# Shaping a nanobody against Holliday junction resolvase

The target is Holliday junction resolvase: MPDAVNPSIGAKAPPPFVSFFVPGKSAPQGSKRHVGRGHMVESSKDLKPWRSDVAVFAQQAMAGRPIYVETALAMELTFVLPRPLSLPKTKPTPPAIKKPDTDKLERAILDALTHVVYDDDSRVIDLHGRKRTAEIGETPGVSIFIAPATEWNWR

The starting nanobody, numbered sequentially along its chain, is: QVQLVESGGGSVQAGGSLRLSCAASGKNLRQYVLGWFRQAPGKEREGVAALFIEFGLTYYADSVKGRFTVSLDNAKNTVYLQMNSLKPEDTALYYCAAAPWNGTEFNDPSEVDYWGQGTQVTVSA

Predicted structure:
């Protein structure tokens, strides 16, 4: 059965979904540390480069399609955190029970994708995030899936 | 590097069932979409079903919805395609595929990084 909406006919539309992986060490957003003289700064010095990488990979995945505007969205995120170098390869992969906090990792992604995938992260009404430790040989990073919330039932 | 090994193809009469298996091994498997493509004689290779391993999300082509089910056995890193209510038009060479899935479409054969060898499914009228 042909698709009722053909993206090659007429004006382009936002995609039915977008999915991508961003390699790297996920950086948290919203953690502060004292640096003296009463000043507070973002604790992760890697946040800006990380958000820039996320935006670049997202832009590539969108492939020039229009972003979602005033559309209710569902988002799935999995943060794959680096395996501790000191952990023997023969040991089972441990759960990711240390910092950074999952919600702060999510904040960085939500902000990085604004004006790249959607017009405002308030459009995300269904957010499912998890973090885990990378398996042996697995590249750390974040896996991202975004789709309209009310019309998507991939499960 | 990912390796894919299919099995389970064969011949069956219309209305019958077959179950295909794709044993996957390699680095970063969870960051791939594993899926099934098929190619009937004289036709282009087409996407049939896919599974986003990290999220457990599945996709089906309209022609197979309700008849085919894709699933994953994490312990064996094996993706299954259960094919029920088979029709003669399902006759094809079926390929397991792995794509890194950076985009808005899963069914573009040119984006597939790794292919299995293919397994034949033949459905008699």

All structures and outcomes here are computed predictions of the interface, not measurements.

## CDR2 and CDR3 around the target's early residues

The first design changes F to W at position 52, T to S at 104 and E to A at 111. Binder F52 rests against target F17 and F145, T104 against target P15 and V18, and E111 has no lasting contact. This design outperforms the start in silico and becomes the reference, the best design so far, on which changes build.

W52 adds target W152 and a hydrogen bond to target S19, which phenylalanine's ring cannot form. S104 hydrogen-bonds to the target's A61 backbone, and binder E105 gains a salt bridge to target R65. Any of these could help.

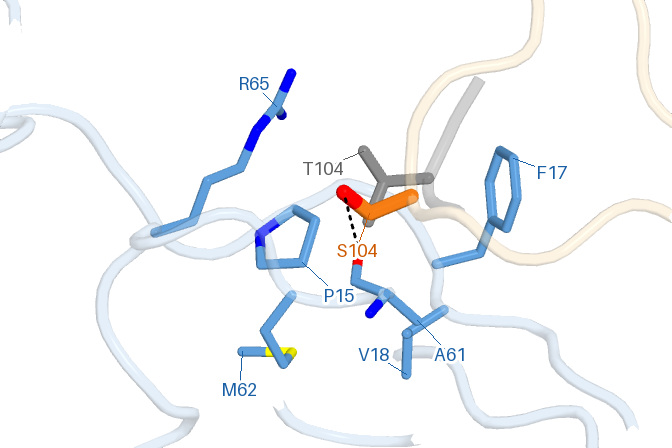
T to S at 104 near target P15, V18 and A61, with the old side chain gray, the new orange and the target blue. The close-ups each come from a single predicted structure, whose polar contacts are dashed; the description keeps to bonds found in a majority of the models.

Next come L to I at position 57, W to I at 101 and E to D at 105. L57 touches target F145 and W154, W101 touches target F17, and E105 pairs with target R65. The combination is predicted to improve binding greatly and becomes the reference.

I101 nestles against target F20, F21 and S143 and makes a backbone hydrogen bond to target S19, suggesting a closer fit than bulky tryptophan allows. I57 adds target W152, and although D105 gives up its salt bridge, binder E54 gains one with target R130.

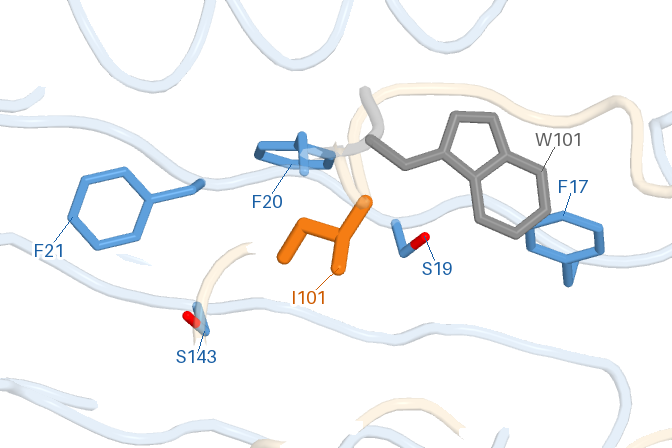
W to I at 101 beside target S19, F20, F21 and S143.

Another design changes R to I at position 30, Y to K at 59 and I to Y at 101. R30 sits near the target's like-charged R130 and R132, Y59 on target W152, and I101 against target F20, F21 and S143. It underperforms badly in silico.

I30 and K59 only graze the target, while Y101 loses target F21 and S143, perhaps because its ring is too large.

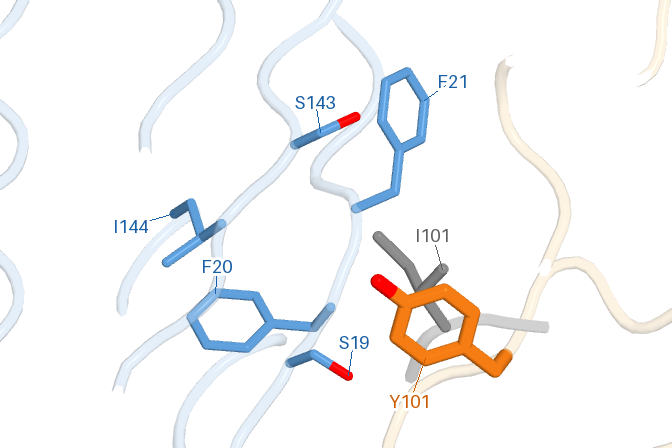
I to Y at 101 beside target S19, F20 and F21.

The following changes are Q to L at position 31, I to P at 53 and S to T at 104. Q31 touches target F21, I53 has no steady partner, and S104 meets target P15, V18 and A61. Predicted binding is about unchanged, so the reference stays.

L31 keeps target F21, and T104 keeps its packing but drops the hydrogen bond to target A61, which may therefore be dispensable.

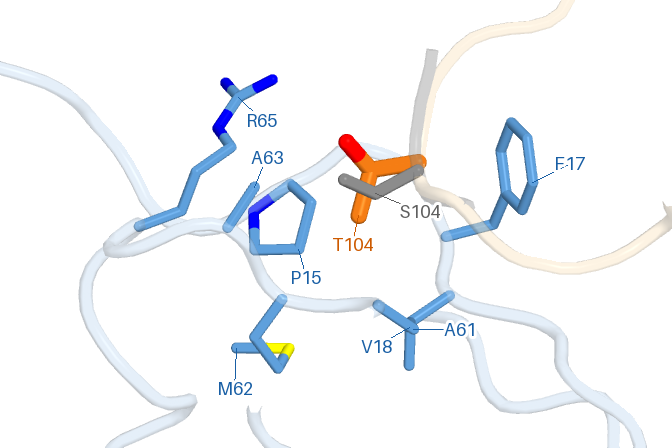
S to T at 104 near target P15, V18 and A61.

S to T at position 104 returns alongside Y to M at 59, where tyrosine leans on target W152. This pair outperforms the reference in silico and replaces it.

M59 moves onto target F17 and F145, while T104 again holds target P15 and V18. A flexible, nonpolar methionine plausibly suits those aromatic rings, though neither change is tested alone.

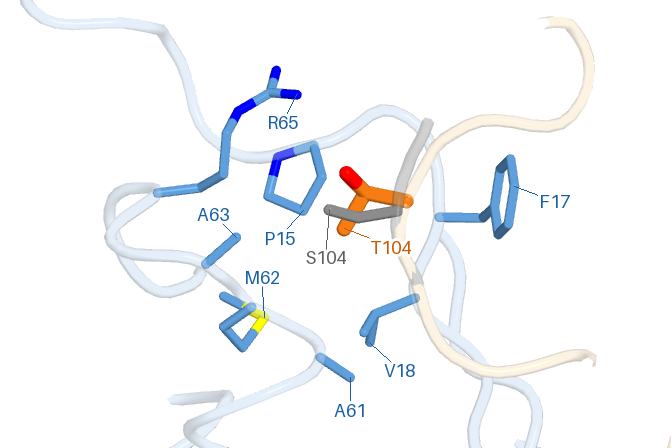
S to T at 104 among target P15, F17, V18 and A61.

Now the changes are I to S at position 101 and T to D at 104, replacing side chains that cover target F20, F21 and S143, and P15 and V18, respectively. They are predicted to impair binding severely.

S101 makes backbone hydrogen bonds but loses the packing, and D104 trades target V18 for a salt bridge to target R65. Polar contacts seem a poor substitute for hydrophobic ones here.

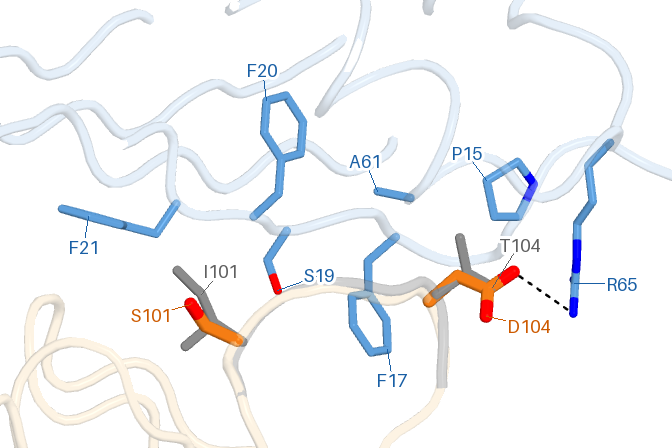
I to S at 101 and T to D at 104, with target P15, S19, F20 and R65.

## CDR1 and the neighboring loops

The next design changes Q to E at position 31, I to V at 57 and T to V at 104. Q31 touches target F21, I57 target F145 and W154, and T104 target P15 and V18. In silico, it underperforms by a wide margin.

V104 adds target M62, but V57 swaps target W154 for E76, E31 disengages, and binder N28 loses both hydrogen bonds to target T139. A charge beside the target's nonpolar F21 may unsettle CDR1.

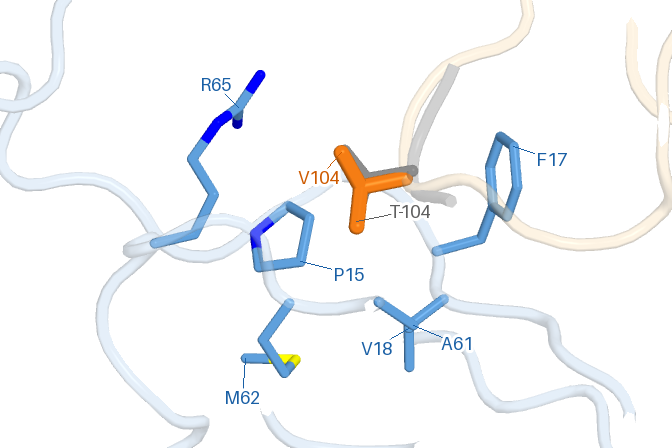
T to V at 104 near target P15, V18 and M62.

R to L at position 30 is then paired with G to F at 103. R30 lies near target R132, and G103 shares a backbone hydrogen bond with target S19. The pair underperforms in silico.

Both new residues merely brush the target, and the backbone bond disappears, a loss that may outweigh any relief from charge repulsion.

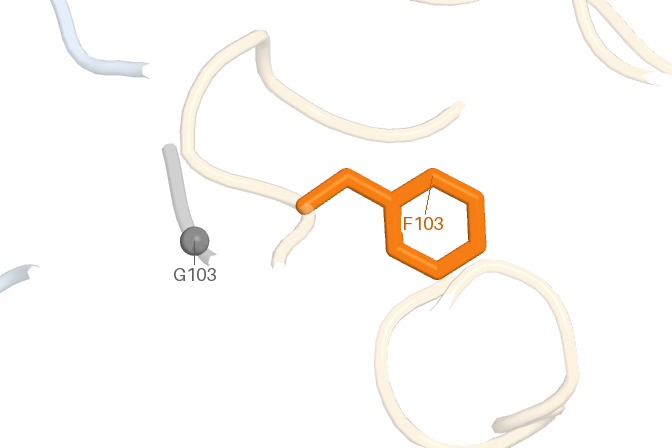
G to F at 103, with the old binder laid onto the new pose.

Three changes follow: N to I at position 28, R to I at 30 and D to A at 105. N28 hydrogen-bonds twice to target T139, R30 neighbors target R132, and D105 grazes target F17. Together they are predicted to impair binding.

Isoleucine's side chain cannot hydrogen-bond, and I28 loses contact, a likely cost. I30 and A105 offer only glancing contacts, and binder E54 loses its hydrogen bond to target T78.

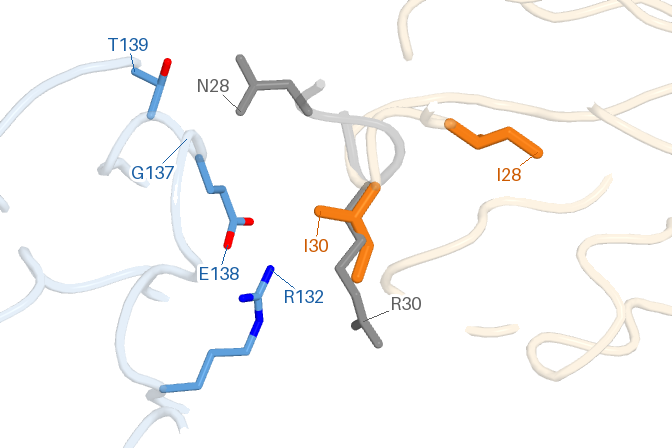
N to I at 28 and R to I at 30, near target R132, E138 and T139.

## CDR2 against the target's strands

This design changes F to G at position 55 and G to P at 103. F55 lies across target E76, L77, S143, I144 and F145, while G103 bonds to the target's S19 backbone. It underperforms heavily in silico.

Both positions are left with faint contacts. Glycine has no side chain to replace the ring, and proline has no backbone NH to donate, so either could be responsible.

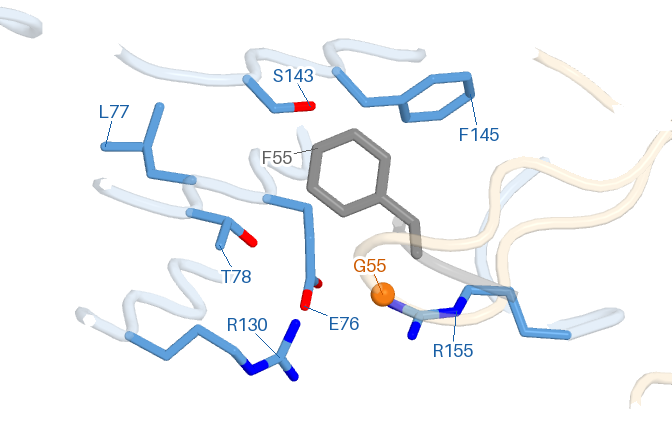
F to G at 55 beside target E76, L77, S143 and F145.

Next are R to D at position 30, F to M at 55 and D to V at 105. The originals sit near target R132, across the strands bearing target E76 and F145, and lightly on target F17. The changes are predicted to impair binding sharply.

The nanobody finds no reliable placement, so contacts cannot explain the result. Losing the flat ring at 55 is one possibility.

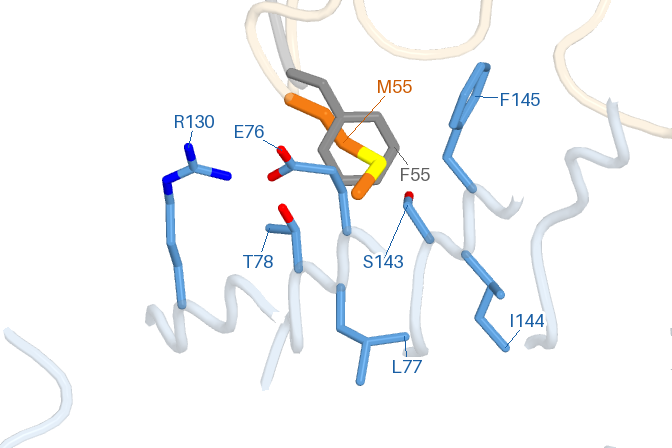
F to M at 55 with target E76, L77, I144 and F145.

F to R at position 55, on that same strand surface, comes with T to I at 58, which has no stable contact. This design also underperforms greatly in silico.

Its placement is uncertain too, though charged arginine is plausibly ill-suited to a site occupied by a nonpolar ring.

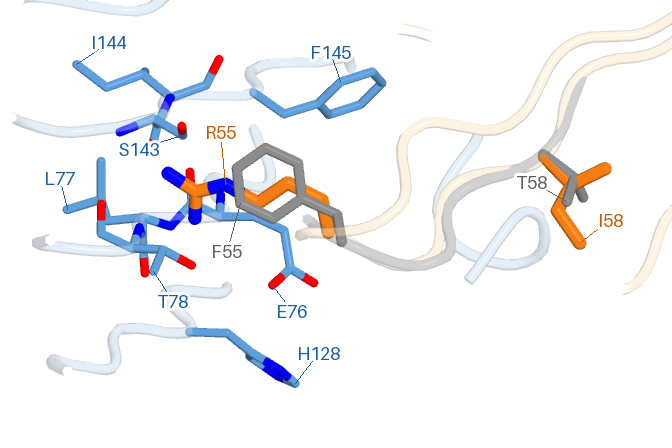
F to R at 55 and T to I at 58, laid onto the reference pose near target E76 and F145.

## Hydrogen bonds and packing across the loops

In CDR3, the changes are N to D at position 102, G to L at 103 and F to L at 106. N102 touches target F20 and bonds to the target's F21 backbone, G103 bonds to target S19, and F106 skims target F17. The design underperforms in silico.

Those contacts survive, and both leucines settle on target F17, so the local picture explains little. Farther away, binder N28 loses one hydrogen bond to target T139.

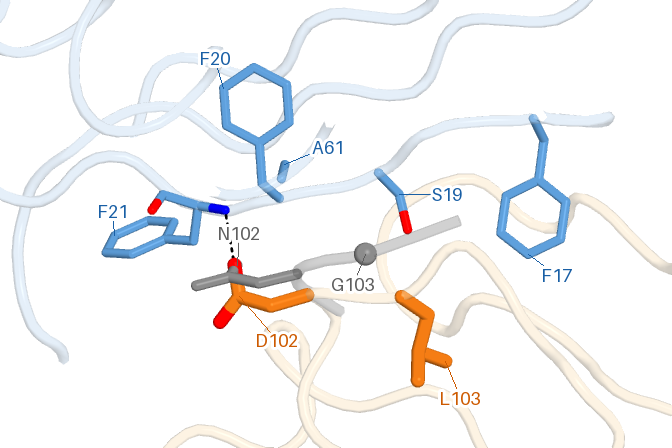
N to D at 102 and G to L at 103, with target F17, S19, F20 and F21.

Another design changes N to Y at position 28, the partner of target T139, and T to W at 58, which lacks a steady partner. It is predicted to impair binding substantially.

Y28 spreads over target E135 through E138 and hydrogen-bonds to that loop's backbone, but leaves target T139. W58 stays unengaged, and binder E54 loses its bond to target T78. The added contacts may come at the expense of the overall fit.

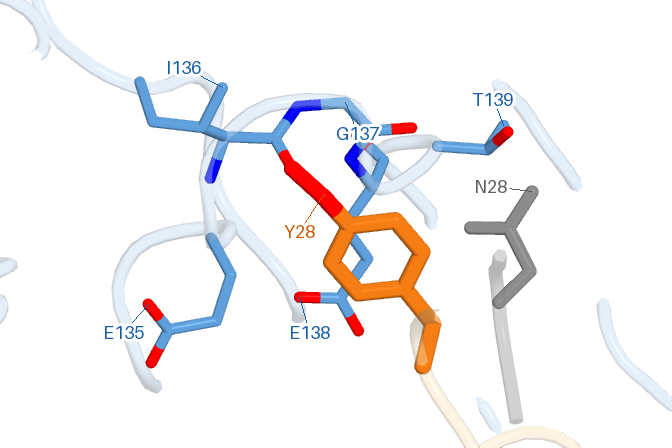
N to Y at 28 along target E135 through T139.

Then come N to S at position 28, again facing target T139, and M to F at 59, where methionine covers target F17 and F145. The result underperforms in silico.

S28 loses contact, perhaps being too short, and F59 shifts to target W152, where tyrosine once sat. Rigid rings may reach the methionine's site less easily.

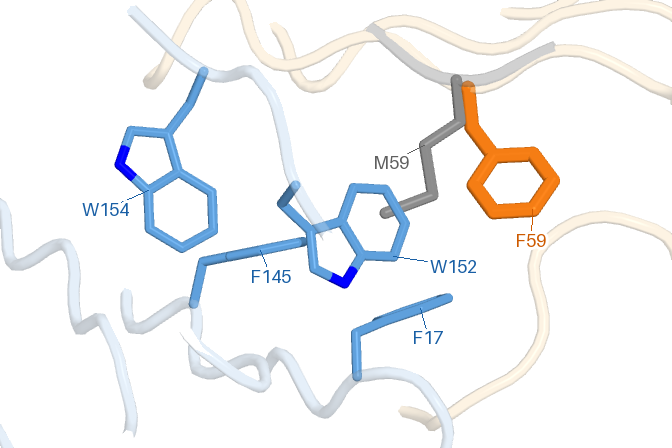
M to F at 59 among target F17, F145 and W152.

E to F at position 54 accompanies N to Y at 102. E54 hydrogen-bonds to target T78 and forms a salt bridge with target R132, while N102 engages target F20 and F21. In silico, the pair underperforms drastically.

No trustworthy placement emerges. Replacing two polar anchors with bulky rings is a possible cause, but there are no contacts to confirm it.

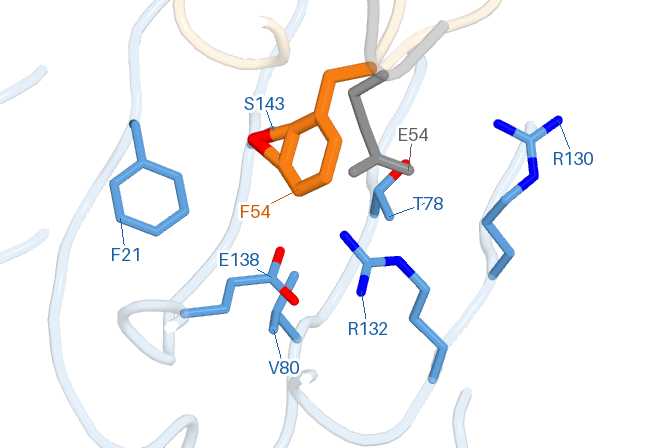
E to F at 54 near target T78, R130 and R132.

A further design changes I to V at position 101, T to P at 104 and F to Y at 106. I101 engages target S19, F20, F21 and S143, T104 touches target P15 and V18, and F106 grazes target F17. These changes are predicted to impair binding.

Y106 rests on target F17, but V101 keeps only target F20, P104 disengages, and binder G103 loses its backbone bond. A shorter side chain and a stiffer loop probably seat CDR3 less well.

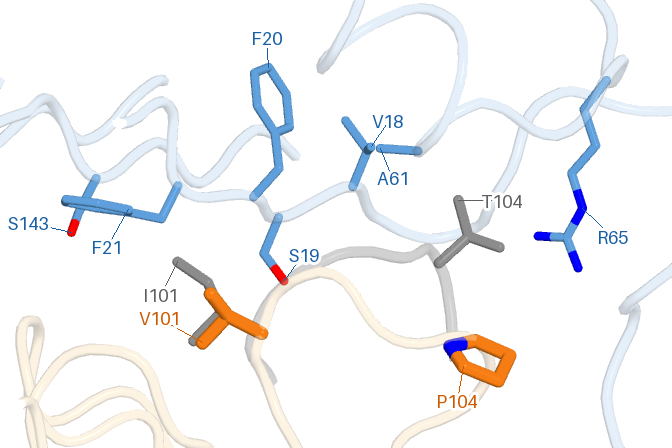
I to V at 101 and T to P at 104, near target V18, S19, F20 and F21.

## The whole interface

The best design overall is the fifth, which far outperforms the start in silico. It carries W52, I57, M59, I101, D105 and A111, with position 104 back to threonine.

Its sequence is: QVQLVESGGGSVQAGGSLRLSCAASGKNLRQYVLGWFRQAPGKEREGVAALWIEFGITMYADSVKGRFTVSLDNAKNTVYLQMNSLKPEDTALYYCAAAPINGTDFNDPSAVDYWGQGTQVTVSA

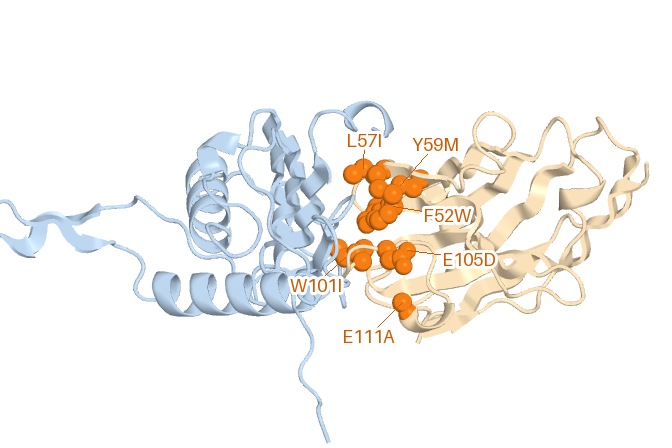
The final complex, with the target pale blue, the binder pale orange and side chains differing from the start as orange spheres.

Because changes come in groups, individual preferences are inferences. In CDR2, the predictions favor aromatic W52 and F55 with nonpolar I57 and M59 around target F145, plus acidic E54 facing target T78 and R132. In CDR3, they favor medium-sized, hydrophobic I101 against target F20 and F21, N102 and small G103 bonding to the target's backbone, and threonine or serine at 104. In CDR1, they favor N28 hydrogen-bonding to target T139 and an uncharged residue at 31.

The predictions disfavor designs that remove the ring at 55, replace the polar anchors at 28 or 54, enlarge 103, make 101 larger or smaller, or put aspartate or proline at 104.